Client: The target is a STAS domain-containing protein: MNVSPVVQQEENGVHIVSFQHDQQGQANADLVLTYFANEFLPGTAGHRRLVIDLTGVLSLNSASLGPLVQKLREMHDLDGHLALTGVTSPALKEIFALTRFDKVFPIYATRAEAIAAVRGPANAK

The starting binder is a nanobody: QVQLVESGGGSVQPGESLRLSCQASGRIKNFLAMAWYRQAPGKQRELVARIFVLGFTDYGDSAWGRFTISRDNTRNTVYLQMTSLNVEDTAVYYCNGFKARSSSSGGVEDYWGRGTQVTVSS

Predicted complex (target, then binder):
């Protein structure tokens, strides 16, 4: 009955955040915005290995960008690792280029690659 | 005011090695990412190597595992170790860094050094 817009999973010690898709394979834009604004930082706190899978997310606005940057700082304080995947829509790629997020977030083509990246060698720190 | 200053460039023969250094006036751990770019005459600037604040690295196609980016937070310096240099590596090498804006806008600012020349010739 009640359906959370966010999907949380754990795979090989990696916490994974992704979003439910509609029949067109798209995440609901308002729900994604609300999640990043209100739920993302507390809901992912304490996880030292985090993957955010943006598959189906067509756009983000400025209110979502701040929490993403803040998570980088939180992960740095934890000696943790974060990677993105699913940055595939042309509109989302353009937003990442304009904000320079493509320069400051490690972004991988697949979820498997992102998971491998955040698990890295034991002394990559 | 942030400044990035490159050093370590010079002239070498093919097959030799060089290490470039980039010293920041602020702490490098406050950068979300730091990178080396290069620009050869008549070509566009291209990524050579990048190191993210969380320690991930990526490399441009031209580096092919010959180059290694690293950082030393105590010396406030990012390095590019270049080995097996060839003539096609001749270029001006630029240090680049990205910091979060101090305002609540959520954007980032980028900074560039003046560049250091690397010349590989026999």
């Amino acid at each position: 009955m009640n359906v959370s817009p966010v999907v949380q999973q754990e795979e090989n010690g990696v916490h994974i955040v992704s979003f439910q898709h509609d029949q067109q394979g798209q995440a609901n834009a308002d729900l994604v915005l609300t999640y990043f604004a209100n739920e993302f930082l507390p809901g992912t706190a304490g996880h030292r290995r985090l993957v955010i899978d943006l598959t189906g997310v067509l756009s983000l606005n400025s209110a979502s960008l701040g929490p993403l940057v803040q998570k980088l700082r939180e992960m740095h304080d934890l000696d943790g690792h974060l990677a993105l995947t699913g940055v595939t829509s042309p509109a989302l790629k353009e937003i990442f280029a304009l904000t320079r997020f493509d320069k400051v977030f490690p972004i991988y083509a697949t979820r498997a690659e992102a998971i491998a990246a955040v698990r890295g060698p034991a002394n990559a720190k | 005011q942030v400044q990035l200053v490159e050093s370590g460039g010079g002239s070498v023969q093919p097959g030799e090695s060089l290490r470039l250094s980039c010293q920041a006036s602020g702490r490098i751990k406050n950068f979300l990412a730091m990178a080396w770019y290069r620009q050869a005459p008549g070509k566009q600037r291209e990524l050579v190597a990048r190191i993210f604040v969380l320690g991930f690295t990526d490399y441009g196609d031209s580096a092919w595992g010959r180059f290694t980016i690293s950082r030393d937070n105590t010396r406030n310096t990012v390095y590019l170790q270049m080995t097996s240099l060839n003539v096609e590596d001749t270029a001006v090498y630029y240090c680049n860094g990205f910091k979060a804006r101090s305002s609540s806008s959520g954007g980032v600012e980028d900074y560039w050094g003046r560049g250091t020349q690397v010349t590989v010739s026999s």

Where do they meet?

Consultant: With each chain numbered sequentially, the binder's CDR2 lies across a largely hydrophobic patch that includes target L72, M75, L82 and P106. CDR1 touches target V69 and V104, and CDR3 reaches target R100, K103 and V104. All structures and binding effects here are computed and would need testing by experiment.

Client: The first step is F52Y with F98W. Binder F52 rests on target V104, F105 and P106, and binder F98 on target R100, K103 and V104. What happens?

Consultant: It is a predicted loss, with no reliable binding pose. The added hydroxyl or the larger ring may fit poorly, but their effects can't be separated.

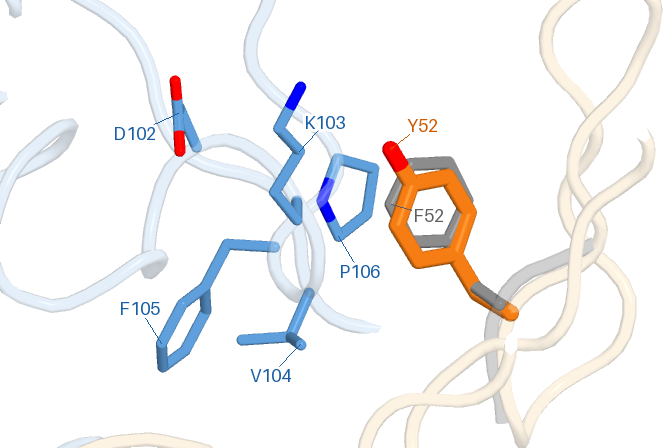
F52Y is overlaid on the earlier pose near target V104, F105 and P106, with the old side chain gray, the new one orange and target residues blue. Throughout, dashed lines are the polar contacts of just the one model drawn; the description keeps to bonds found in a majority of the models.

Client: What about L54T with E109K? Binder L54 sits among target L72, M75, H76, H81 and L82, while binder E109 grazes target R100.

Consultant: The pair gives a predicted loss and can't be placed with confidence. Threonine may be too small and polar for that pocket, and lysine could repel the target arginine.

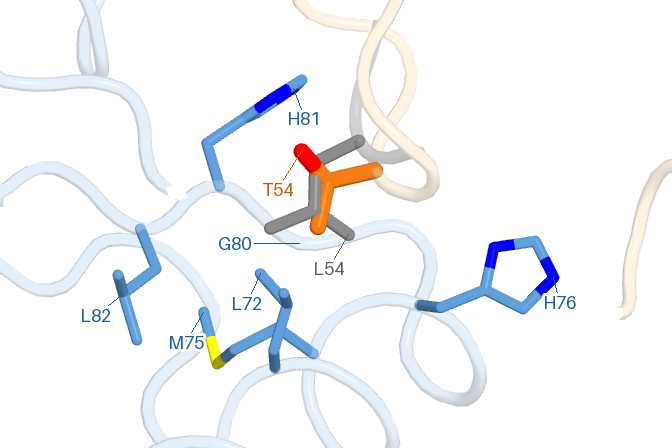
L54T is shown among target L72, M75, H76, H81 and L82.

Client: And L32F with A100S? Binder L32 contacts target V69 and V104, and binder A100 lightly brushes target V69 and R73.

Consultant: A predicted loss follows, and the pose is uncertain. Phenylalanine might crowd the target helix, though there are no dependable contacts to show it.

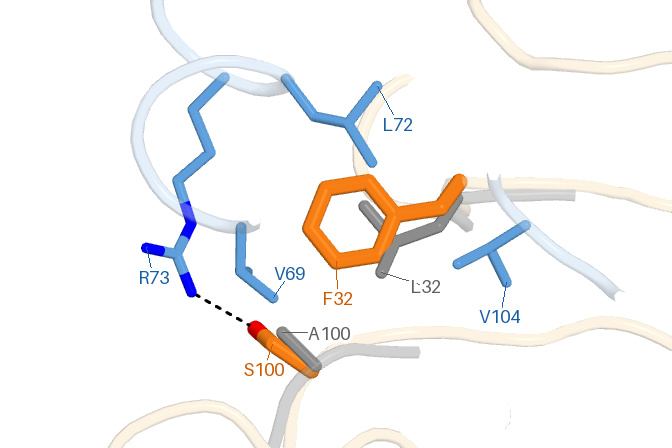
L32F and A100S appear beside target V69, L72, R73 and V104.

Client: How do R50N and E109W fare? Binder R50 lies against target K103 despite their like charges, and binder E109 skims target R100.

Consultant: They bring a predicted loss, without a convincing pose. Any relief from repulsion may be outweighed by losing arginine's long packing surface or adding a bulky tryptophan.

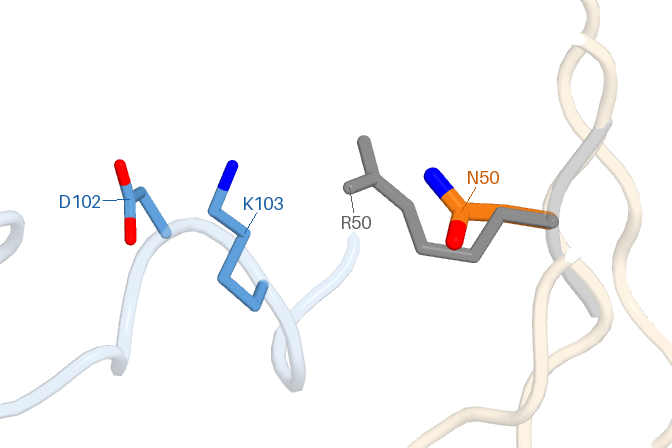
R50N is overlaid on the earlier pose beside target D102 and K103.

Client: Next come L32R and G106E. The leucine touches target V69 and V104, and the glycine only just reaches target L65, G66, V69 and F101.

Consultant: That step is a predicted loss, with no trustworthy placement. Both mutations put charges near nonpolar target surface, where shedding water is probably costly.

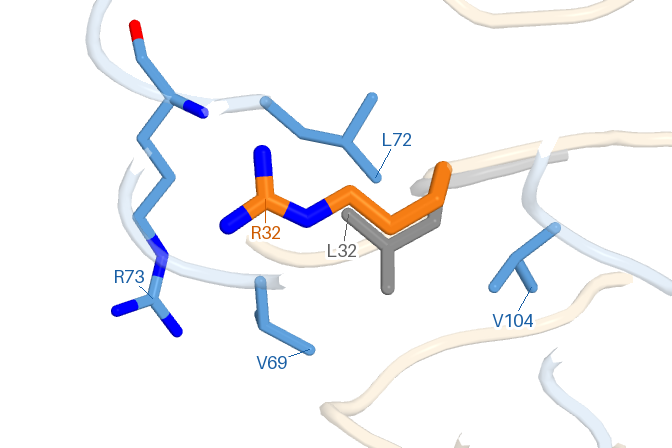
L32R is overlaid on the earlier pose near target V69, L72, R73 and V104.

Client: What of A33V with F52Y? Both original residues touch target V104, and the phenylalanine also meets target F105 and P106.

Consultant: The result is a predicted loss, and the binding mode is unresolved. Branched valine may crowd the shared contact, or the tyrosine may be unwelcome.

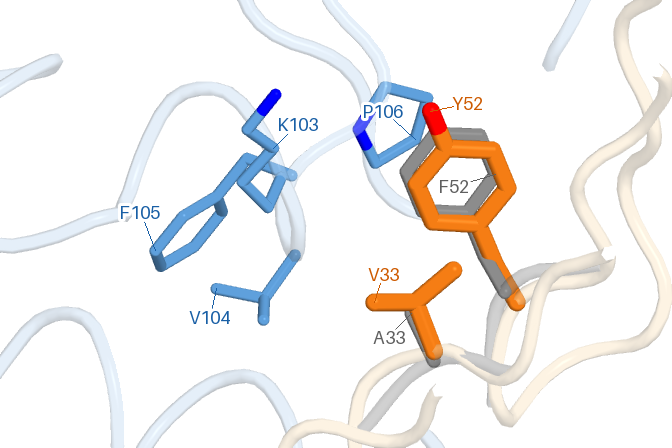
F52Y and A33V are overlaid on the earlier pose along target K103 to P106.

Client: And L54R with D110I? Binder L54 occupies the pocket around target M75 and L82, and binder D110 forms a salt bridge with target R100.

Consultant: This is a predicted loss with no clear pose, so the start remains the best design so far. Burying a charge and removing a salt bridge could each be responsible.

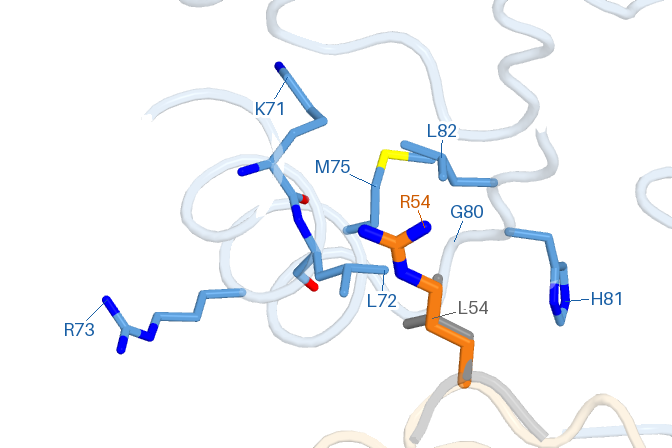
L54R is overlaid on the earlier pose among target L72, M75, H81 and L82.

Client: What about A33S with E109D? Binder A33 rests against target V104, and binder E109 has marginal contact with target R100.

Consultant: They give a large predicted gain, and both carry forward in the best design so far. Binder S33 hydrogen-bonds to the backbone of target K103, while binder D109 makes no lasting contact. Serine adds a hydroxyl with little bulk, which suits a backbone partner at close quarters. That bond is the likeliest explanation, although neither mutation is tested alone.

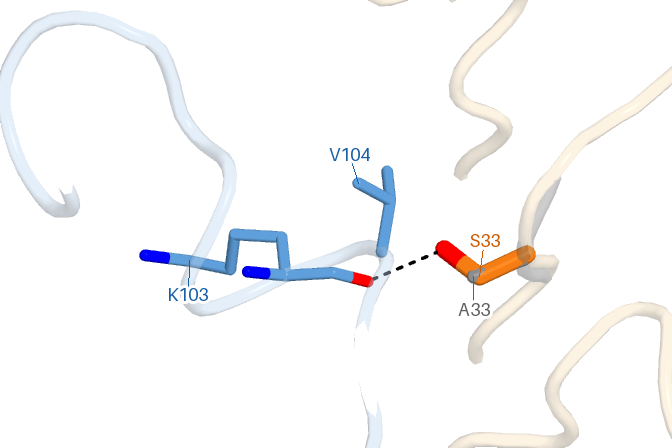
A33S is shown beside target K103 and V104.

Client: From there, the step is L54I with S105L. The leucine contacts target L72, M75, H76, H81 and L82, and the serine brushes target S62, L65 and G66.

Consultant: It comes out as a predicted loss. Binder I54 keeps target M75 and L82 and picks up P106, but leaves L72, H76 and H81. Binder L105 only grazes target S62. Isoleucine branches nearer the backbone, so this pocket may select for shape as well as hydrophobicity.

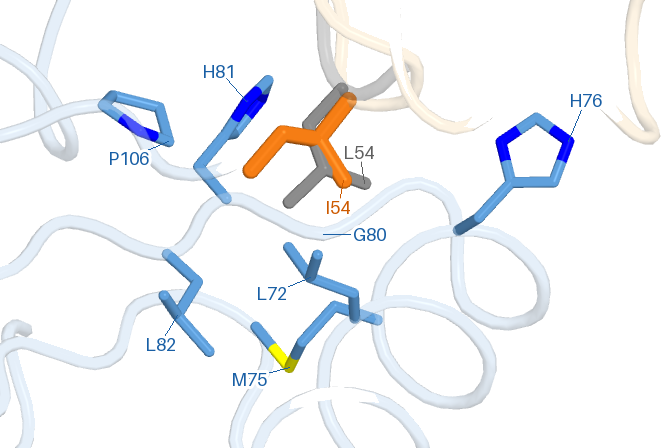
L54I appears with target L72, M75, H76, H81, L82 and P106.

Client: And M34V with V53L? Binder M34 has no consistent target contact, while binder V53 leans on target H76.

Consultant: A predicted gain makes this the best design so far, and both mutations stay. Binder L53 still meets target H76, and binder V34 still lacks a steady partner. Elsewhere, binder K29 and N30 gain backbone hydrogen bonds to target R73. Either mutation might help settle CDR1 against that helix, an indirect effect.

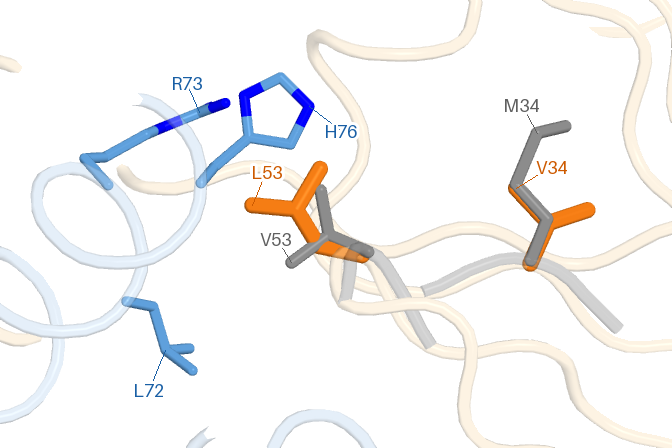
V53L and M34V are shown with target L72, R73 and H76.

Client: What happens with F52Y and F98L? Binder F52 now spans target K103 to P106, and binder F98 covers target R100, K103 and V104.

Consultant: Together they produce a predicted loss. The tyrosine no longer touches target P106, and the leucine misses target R100. Binder L32 gains target V69, but binder K29 loses its bond to target R73. Thinner packing along this stretch is a plausible cause.

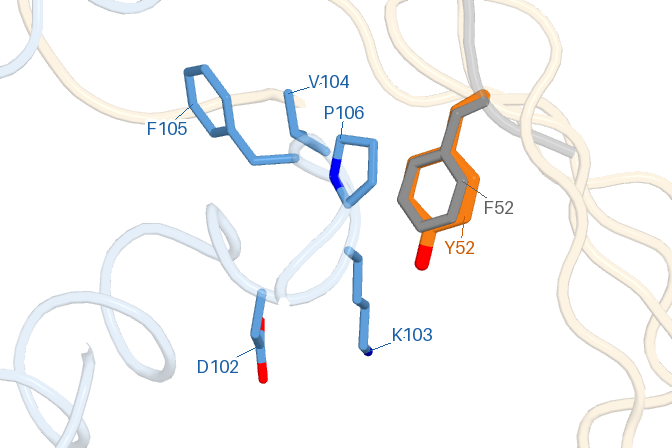
F52Y is shown along target D102 to P106.

Client: How about R50S with S105Q? Binder R50 lies along target K103, and binder S105 skims target G66.

Consultant: Here the predicted loss is large. Binder S50 has no stable contact, and binder Q105 hardly reaches target S62. Binder S33 adds packing with target V104, and binder Y37 hydrogen-bonds to target K103. Both steps that shorten binder R50 lose ground, suggesting that its reach matters, though each includes another mutation.

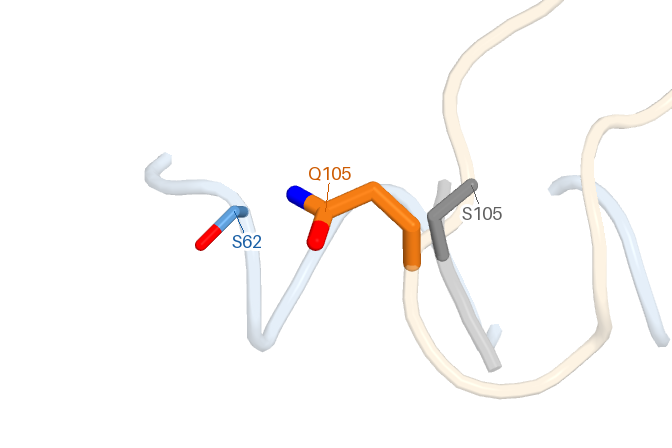
S105Q is shown near target S62.

Client: Next are F56Y and G106S. The phenylalanine touches target H81, L82, P106, A117 and V118, and the glycine brushes target L65, G66, V69 and F101.

Consultant: They amount to a predicted loss. Binder Y56 retains only target P106 and A117, while binder S106 meets target S62. Binder F52 loses target P106, and binder K29 loses its bond to target R73. The hydroxyl may displace the ring from its mostly nonpolar seat, or serine may restrict CDR3.

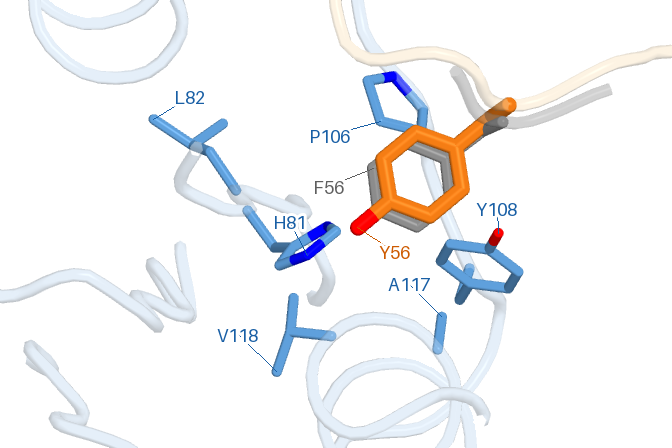
F56Y appears among target H81, L82, P106, A117 and V118.

Client: And L54F with V108I? Binder L54 fills the pocket between target L72, M75, H76, H81 and L82, and binder V108 touches target R100.

Consultant: The outcome is a large predicted loss. Binder F54 keeps those partners and adds target G80. Binder I108 contacts target R100, F101 and V104, with a backbone hydrogen bond to that arginine, and binder L32 gains target L72. However, binder K29 and N30 both lose their bonds to target R73. The extra bulk may shift CDR1 enough to outweigh the added contacts.

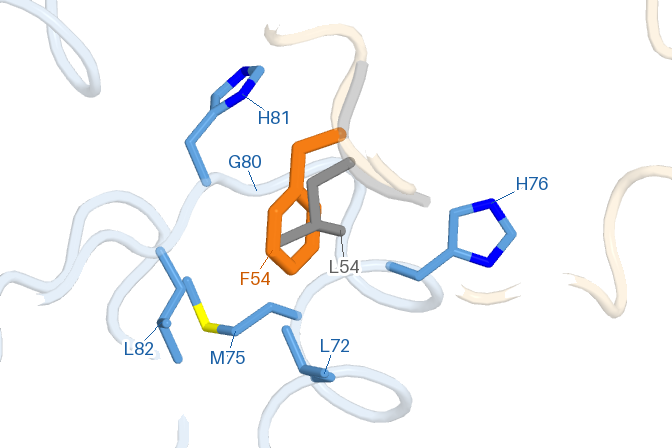
L54F is shown among target L72, M75, H76, G80, H81 and L82.

Client: What about L32F with F52R? Binder L32 sits on target V104, and binder F52 on target K103 to P106.

Consultant: A large predicted loss results. Binder F32 touches target V69, L72, R73 and V104. Binder R52 lies over target V104 to P106 and hydrogen-bonds to the backbone of target D102, K103 and F105. Binder V108 gains target V104, while binder K29 loses its bond to target R73. These contacts don't readily explain the drop, though burying arginine's charge may contribute.

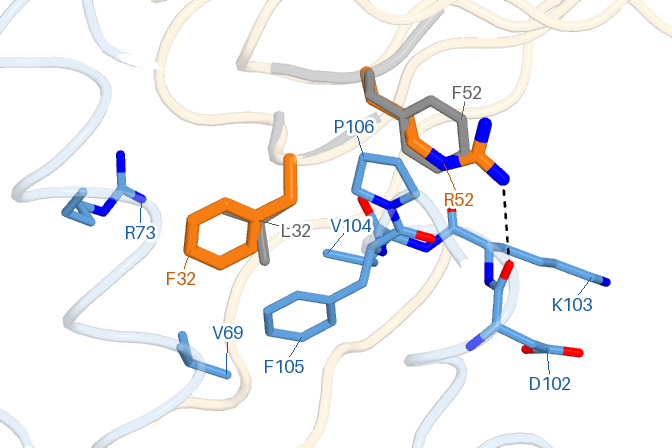
F52R and L32F appear with target V69, R73 and D102 to P106.

Client: And K29R with L32P? Binder K29 has a backbone hydrogen bond to target R73, and binder L32 contacts target V104.

Consultant: That pair is a large predicted loss, with no dependable pose. Proline restricts the backbone and could distort CDR1, although the arginine can't be ruled out.

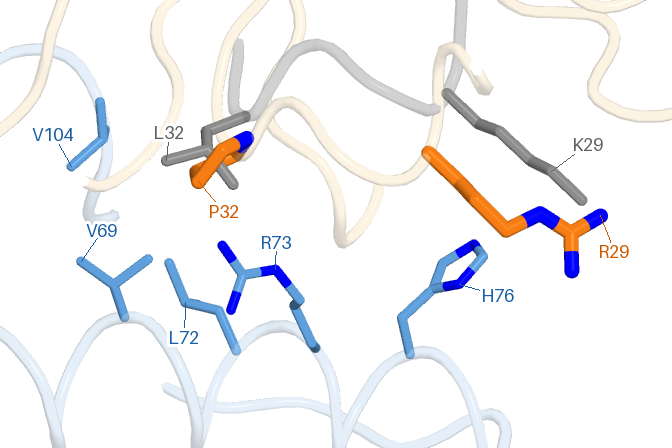
L32P and K29R are shown with target V69, L72, R73, H76 and V104.

Client: Which design is best overall?

Consultant: The one carrying A33S, M34V, V53L and E109D, a large predicted gain over the start with a confidently modelled interface: QVQLVESGGGSVQPGESLRLSCQASGRIKNFLSVAWYRQAPGKQRELVARIFLLGFTDYGDSAWGRFTISRDNTRNTVYLQMTSLNVEDTAVYYCNGFKARSSSSGGVDDYWGRGTQVTVSS

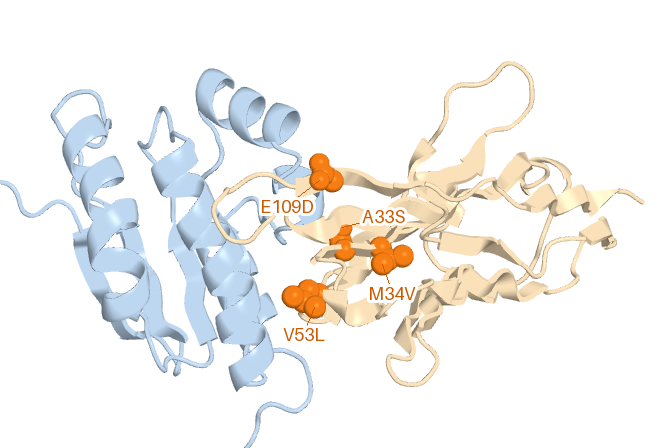
The final complex shows the target in pale blue and the binder in pale orange, with side chains that differ from the start as orange spheres.

Client: So what does this target want from a binder?

Consultant: The predictions favor closely fitted hydrophobic side chains in CDR2: leucine at binder 54 for the pocket around target M75 and L82, leucine at binder 53 against target H76, and phenylalanines at binder 52 and 56 around target P106. Binder L32 and F98 cover target V104, and binder R50 lends its long side chain to target K103.

Around that core, they favor polar anchors: a small hydroxyl at binder 33 for the backbone of target K103, backbone bonds from binder K29 and N30 to target R73, and binder D110 pairing with target R100, which binder V108 also touches.

They disfavor tyrosine at binder 52 or 56, arginine at binder 32, 52 or 54, shorter residues at binder 50, and reshaping binder 32, 54 or 98. Because the mutations come in pairs, each preference is an inference. Above all, the predictions favor preserving the fit of the whole interface, including the CDR1 bonds, over adding local contacts.